Interviewer: The target is the phage gp6-like head-tail connector protein from Neisseriaceae: MKFITVEELKLWARIDEDGEPDSFFEALIEAASAVVLDHIGKPEHIGWDLKKPATMPKQVKQAVCLAAAALYADRENGNPLTPAVRAILMPLRSLPYA

The starting nanobody, numbered sequentially along its chain, is: QVKLQESGGGLVQPGESLTLSCAVSVRLGYGDVVGWYRQAPGKQREMVASIYTTGETDYLDSVKGRFTVSRDNTKNTVKLQMNSLKPEDTAIYYCNARLSFLFSDYDYWGQGTQVTVSS

Computed backbone of the complex, before any changes:
């Protein structure tokens, strides 16, 4: 799943012209989306129904954007769970019995 | 520029069918929703059907089983198949697109198409 578009990533990360095809950015977005979803754990606990994408909290879009930008900046050693991404996701993470 | 263009309205008899079509000028992303709303004279506008990019749908209870919303990604159109039409379905039908952006959502509306069901 890809929770943001290539256009949203490029606008946020200020990527104007880089010579990469859209499929390259789509792969980064898919990787970042998967890591963010895994980190959240249980999206239903924050009102996010994966079948109804409009229920996705805006903070998820923002976190995926930052995570994909981190992967873009360092494809070999980049960590999508940067301190900024973790800070956005902390209130969204599922806790046992919470 | 986001533009929505409805077509397919008209005058029909009870029990007949119509297909409404909405041409959407932009490609839809993950959090976007396209829907059909209707407004009868003297009443508030109400949601009739909506479709998500996953293909999941929502319907107004009174149209379930009679109306079907579908999406053709190749032609960037959303259709509403209306079967077993009743006089109470008479209204102006509007296409709506709620586009999801990083910080806000924006609603875009078509001009509407009249559906009239008479005896």
């Amino acid at each position: 799943m890809k929770f943001i578009t290539v256009e949203e990533l490029k606008l946020w990360a200020r990527i104007d012209e880089d010579g990469e095809p859209d499929s390259f950015f789509e792969a980064l977005i898919e990787a970042a989306s998967a890591v963010v979803l895994d980190h959240i754990g249980k999206p239903e606990h924050i009102g996010w129904d994966l079948k109804k994408p409009a229920t996705m909290p805006k903070q998820v879009k923002q976190a995926v954007c930052l995570a994909a930008a981190a992967l873009y900046a360092d494809r070999e050693n980049g960590n999508p769970l940067t301190p900024a991404v973790r800070a956005i996701l902390m209130p969204l993470r599922s806790l046992p019995y919470a | 520029q986001v533009k929505l263009q409805e077509s397919g309205g008209g005058l029909v008899q009870p029990g007949e069918s119509l297909t409404l079509s909405c041409a959407v000028s932009v490609r839809l992303g993950y959090g976007d929703v396209v829907g059909w709303y209707r407004q009868a004279p003297g009443k508030q506008r109400e949601m009739v059907a909506s479709i998500y990019t996953t293909g999941e749908t929502d319907y107004l209870d009174s149209v379930k089983g009679r109306f079907t919303v579908s999406r053709d990604n190749t032609k960037n159109t959303v259709k509403l198949q209306m079967n077993s039409l009743k006089p109470e379905d008479t209204a102006i039908y509007y296409c709506n697109a709620r586009l999801s952006f990083l910080f806000s959502d924006y609603d875009y509306w078509g001009q509407g198409t009249q559906v009239t069901v008479s005896s």

Designer: Nothing here is measured; every structure and every effect on binding is a model's prediction.

Interviewer: Is swapping the binder's T to F at position 54, in CDR2, a gain or a loss?

Designer: A large predicted loss. T54 hydrogen-bonds to the backbone of target K51 and rests against K51 and P53. Phenylalanine, bulkier and without a hydroxyl, gives no reliable pose.

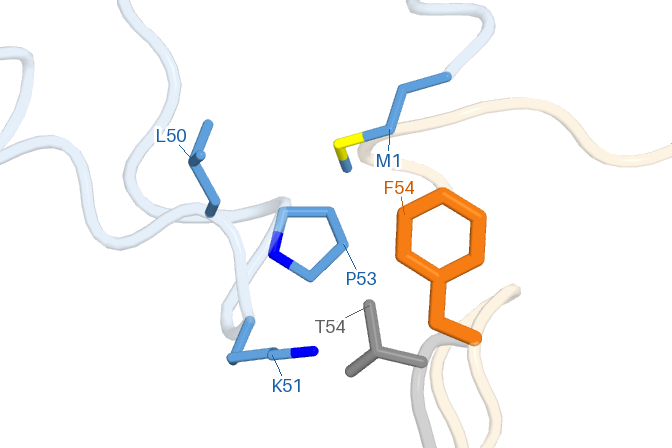
T to F at position 54 near target K51 and P53, with the old side chain gray, the new one orange and target residues blue. Here and below, any dashes link polar atoms that lie close in one sampled model; the discussion ignores those that don't recur across predictions.

Interviewer: How does affinity compare with Y to L at position 30, in CDR1?

Designer: It is predicted to be far lower. Y30 lies against target F3, W48, P53 and M56 and hydrogen-bonds to W48. Leucine is greasy but cannot make that bond, and the model finds no convincing placement.

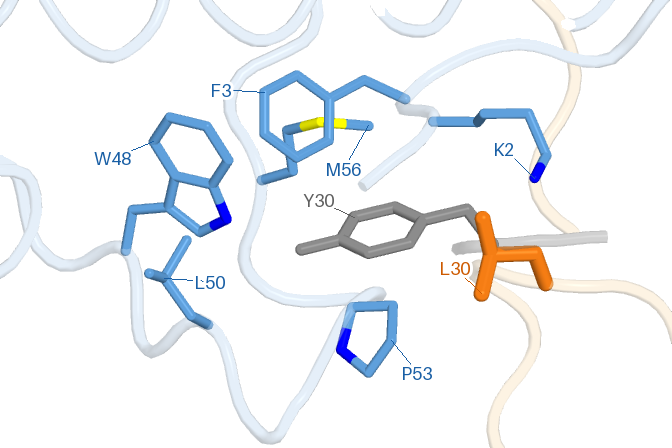
Y to L at position 30, near target F3, W48, P53 and M56.

Interviewer: Is G to D at position 55, in CDR2, harmful or helpful?

Designer: Helpful, the model says, so it joins the baseline. Neither residue keeps hold of the target, so contacts don't explain it.

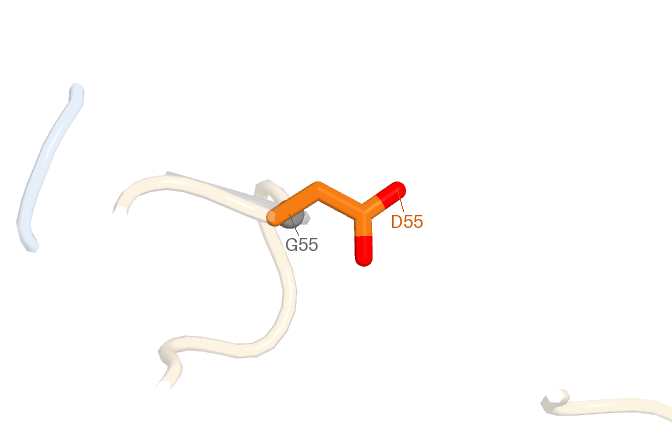
G to D at position 55, with no target residue close enough to draw.

Interviewer: Gain or loss for T to V at position 54?

Designer: A large computed loss, with no dependable pose. Valine is nearly threonine's shape but lacks its hydroxyl, which suggests the bond to the target's K51 backbone matters.

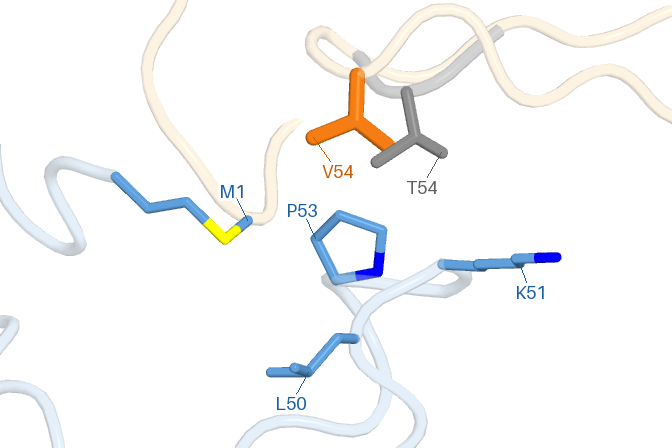
T to V at position 54, near target K51 and P53.

Interviewer: What happens to affinity with Y to T at position 30?

Designer: It is expected to fall sharply, and the pose becomes uncertain. Threonine keeps a hydroxyl but is probably too short to cover the patch around target F3 and W48.

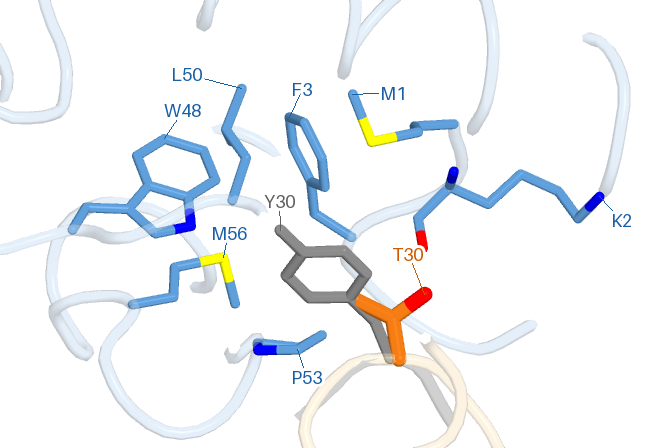
Y to T at position 30, laid onto the earlier design's pose near target F3, W48 and M56.

Interviewer: Does F to R at position 101, in CDR3, help or harm?

Designer: It does great harm to predicted binding. Arginine keeps the backbone bond to target K58 and now leans on E8, without a salt bridge. Binder Y30 and L102 gain hydrogen bonds, but S100, L102 and F103 lose contacts with target K61 or Q62. A positive charge may sit poorly near those lysines.

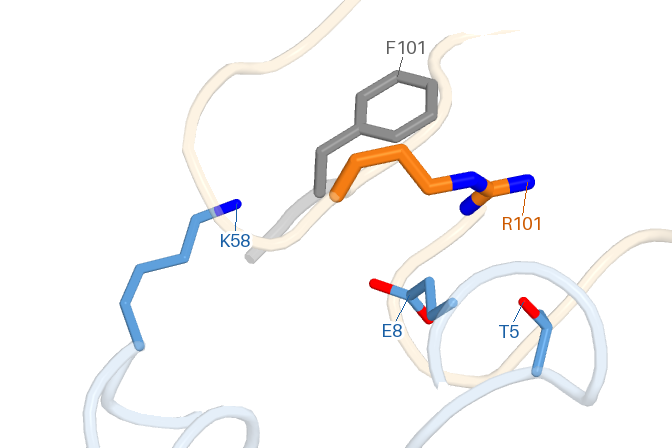
F to R at position 101, near target E8 and K58.

Interviewer: Would you call L to M at position 102, in CDR3, a gain or a loss?

Designer: A wash in the prediction, so leucine stays. Both flank target W12, K61 and C65 and bond to Q62 through their backbone; methionine also presses on Q62. Either hydrophobic chain seems adequate.

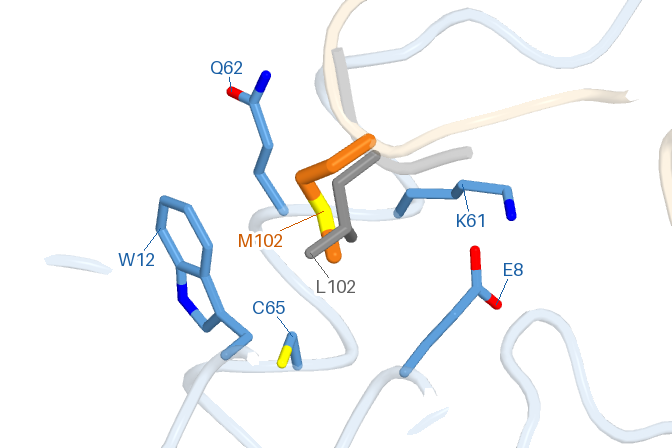
L to M at position 102, near target W12, K61, Q62 and C65.

Interviewer: Where does E to Q at position 56, in CDR2, leave affinity?

Designer: Far below the baseline, as modelled. E56 lies along target K51 and K52, while glutamine yields no trustworthy pose. Their sizes are similar, so the negative charge probably matters, even without a salt bridge.

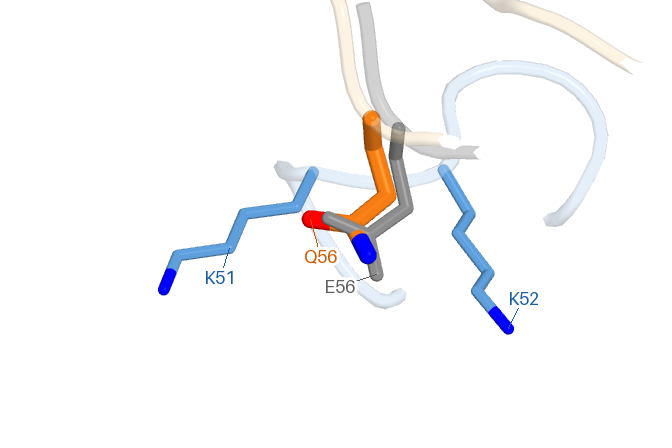
E to Q at position 56, near target K51 and K52.

Interviewer: Is S to Y at position 104, in CDR3, harmful or helpful?

Designer: Predicted to be helpful, and it is carried forward. Both residues only graze target K58, so the contacts offer no clear reason.

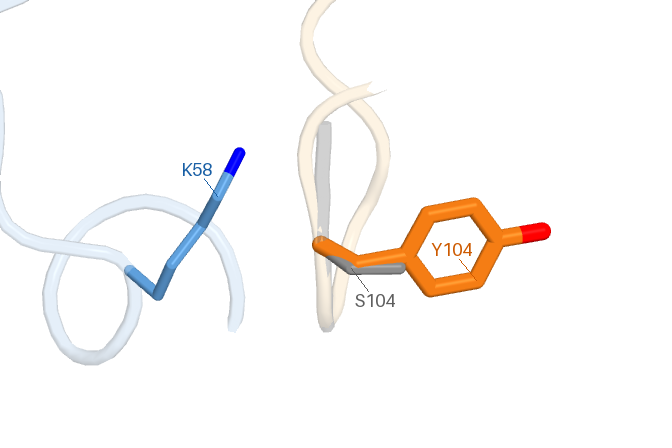
S to Y at position 104, near target K58.

Interviewer: Is Y to R at position 30 a gain or a loss?

Designer: A heavy predicted loss, with no settled pose. Arginine trades the ring for a positive charge, plausibly a poor match for the hydrophobic patch around target F3 and W48.

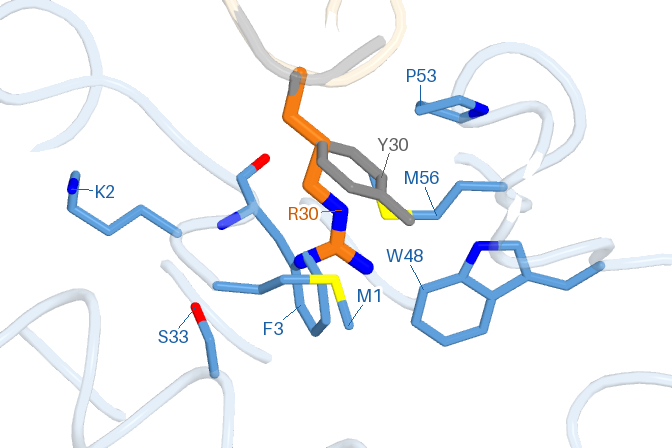
Y to R at position 30, laid onto the earlier design's pose near target F3, W48 and M56.

Interviewer: How does affinity compare after G to D at position 31, in CDR1?

Designer: Computed affinity is higher, making this the new baseline. Glycine only brushes target P53 and A54. Aspartate nestles against P53 and M56 and forms salt bridges with K58 and K61, the likely source of the gain. CDR3 adjusts too: F101 settles onto target E7, E8 and L11, while backbone bonds from S100 and F101 and the packing of L102 on K61 are lost.

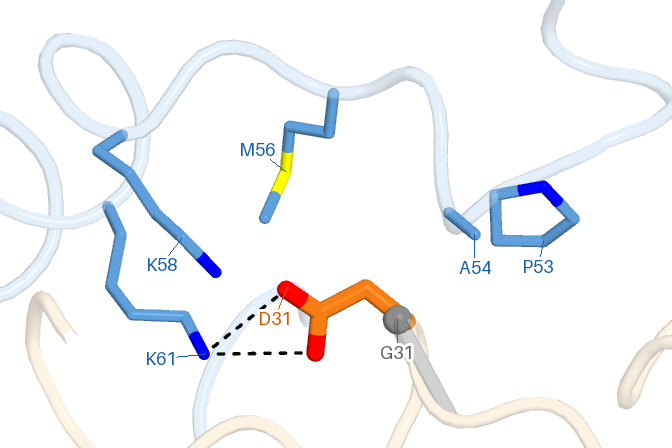
G to D at position 31, near target P53, M56, K58 and K61.

Interviewer: Does D to E at position 58, in CDR2, help or harm?

Designer: Neither, by prediction, so aspartate stays. Glutamate keeps the salt bridge to target K52 and adds some packing there. Either acid appears to serve.

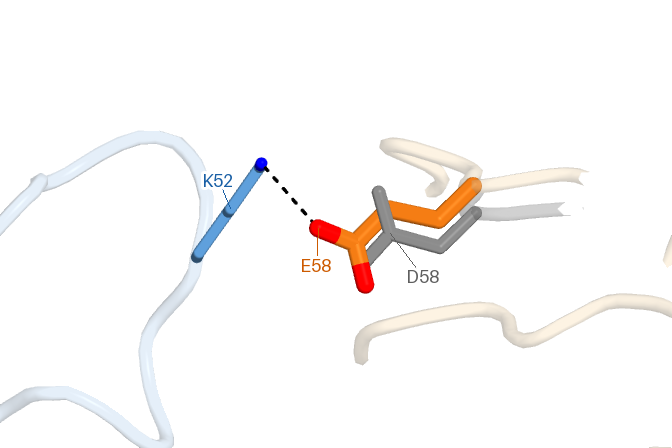
D to E at position 58, near target K52.

Interviewer: Gain or loss for T to L at position 53, in CDR2?

Designer: A modelled loss. Threonine just skims target P53, and leucine makes no lasting contact. So small a contact change hardly explains it; the loop's shape may be involved.

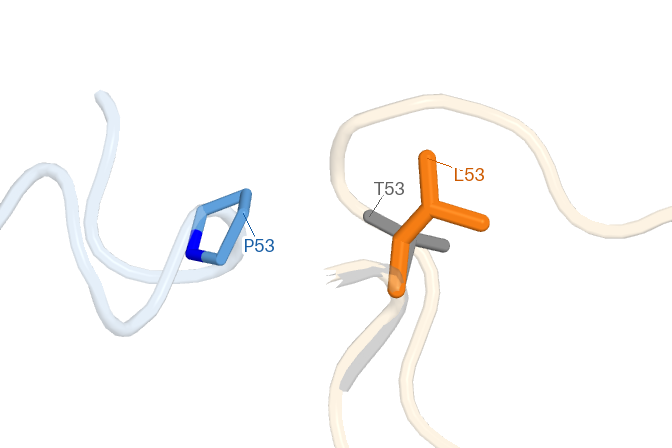
T to L at position 53, near target P53.

Interviewer: What does D to W at position 58 do to affinity?

Designer: It lowers it, in the model. The salt bridge to target K52 goes, and the large ring finds no steady contact to replace it.

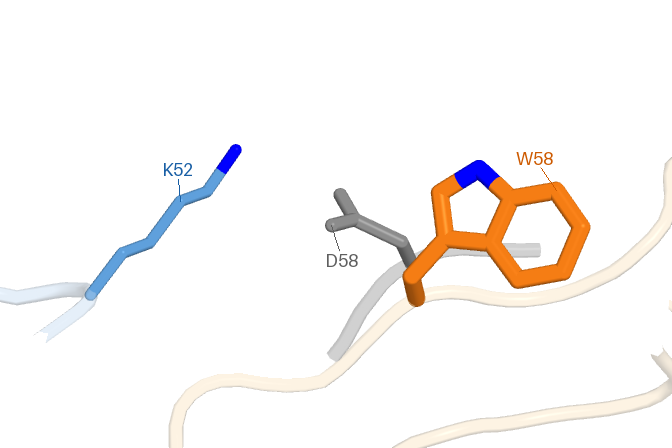
D to W at position 58, near target K52.

Interviewer: Is Y to D at position 52, in CDR2, harmful or helpful?

Designer: Very harmful to predicted binding. The tyrosine sits against target K52, P53 and A54, whereas aspartate scarcely reaches K51, K52 and P53. Binder T54 and E56 also lose packing on those lysines, though R27 gains a salt bridge to target E26. Charge apparently cannot replace the ring's surface.

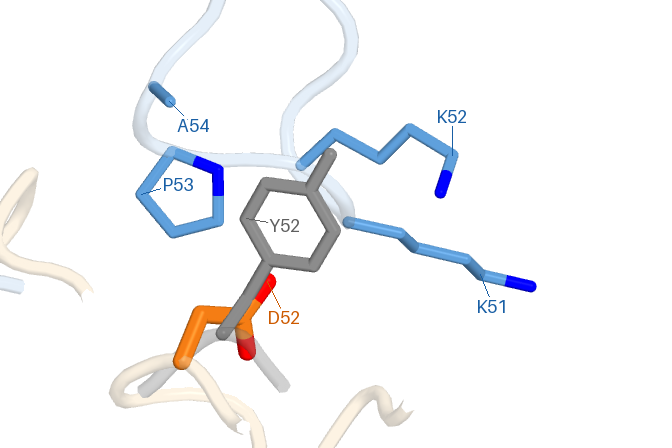
Y to D at position 52, near target K51, K52, P53 and A54.

Interviewer: Is T to Y at position 54 a gain or a loss?

Designer: A large predicted loss. Tyrosine touches target M1 and P53 but gives up the K51 backbone bond. Binder Y30 and Y52 lose some packing, and D31 loses its bridge to target K58. A hydroxyl seemingly needs to be on a short side chain here.

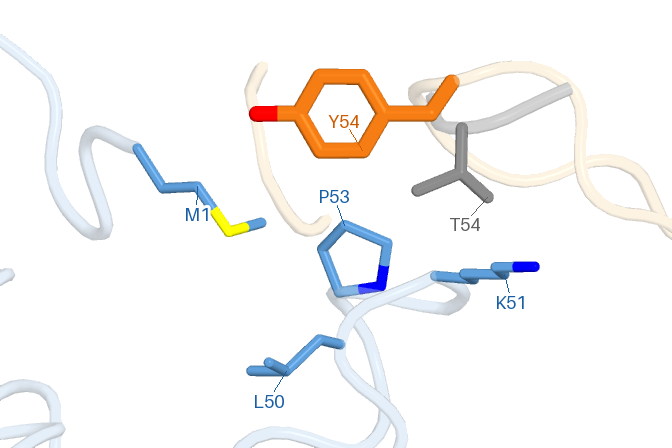
T to Y at position 54, near target M1, K51 and P53.

Interviewer: How does affinity compare with Y to F at position 52?

Designer: It is computed to be roughly unchanged, so tyrosine stays. Phenylalanine covers the same target K52, P53 and A54, suggesting the ring matters and its hydroxyl is dispensable.

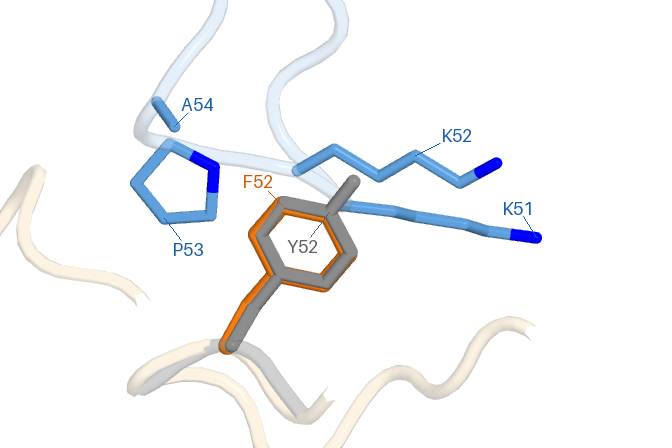
Y to F at position 52, near target K52, P53 and A54.

Interviewer: Does Y to Q at position 30 help or harm?

Designer: Neither, the model says, and the baseline stands. Glutamine leaves tyrosine's patch, bonding to the backbone of target K2 and resting on T5. Binder D31 loses its M56 contact and K58 bridge and nears the like-charged target E8, while Y52 comes off P53. The new bond may compensate. This baseline also contains D31, which the other position 30 designs lack, so glutamine's own merit is uncertain.

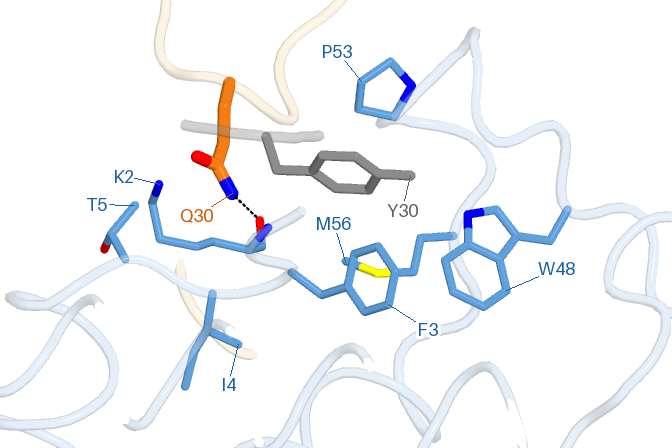
Y to Q at position 30, near target K2, F3, T5 and W48.

Interviewer: Gain or loss for D to S at position 58?

Designer: A large modelled loss. Serine drops the salt bridge to target K52 and makes no stable contact. Binder D31 loses its bridge to target K58, and Y52 slips off K52 and A54. New contacts from binder R27 and Y30 apparently cannot make up for that.

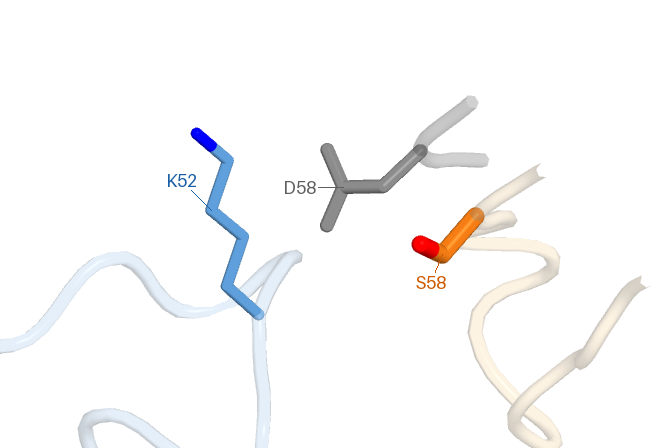
D to S at position 58, near target K52.

Interviewer: Which design is best overall?

Designer: The one carrying G to D at position 55, S to Y at position 104 and G to D at position 31. It is predicted to bind far better than the start, with a confidently modelled interface: QVKLQESGGGLVQPGESLTLSCAVSVRLGYDDVVGWYRQAPGKQREMVASIYTTDETDYLDSVKGRFTVSRDNTKNTVKLQMNSLKPEDTAIYYCNARLSFLFYDYDYWGQGTQVTVSS

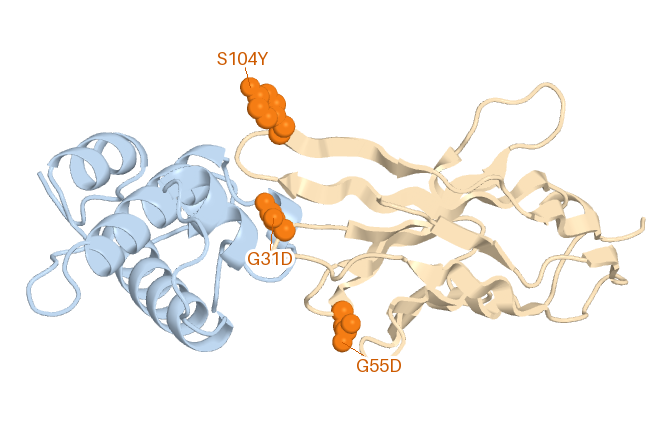
The final complex, with the target pale blue, the binder pale orange and side chains that differ from the start as orange spheres.

Interviewer: What does this target want from a binder?

Designer: The predictions favor acids facing its lysines: binder D31 at K58 and K61, D or E at position 58 against K52, and E56 along K51 and K52. Binder D105 also pairs with K58, though it is never varied.

They favor an aromatic ring at binder position 52 over target P53 and A54, and threonine at 54 to bond with the K51 backbone. Y30 suits the patch around target F3 and W48, with glutamine the only comparable alternative tried.

In CDR3, S100 bonds to target K58 and K61, while hydrophobic residues at 101 to 103 cover E7, E8, L11, W12 and Q62. Binder D55 and Y104 are favored for reasons the contacts don't show.

The predictions argue against removing the charge at binder positions 56 or 58, replacing T54 with valine or an aromatic, and putting leucine at 53. They also disfavor leucine, threonine or arginine at 30, aspartate at 52 and arginine at 101.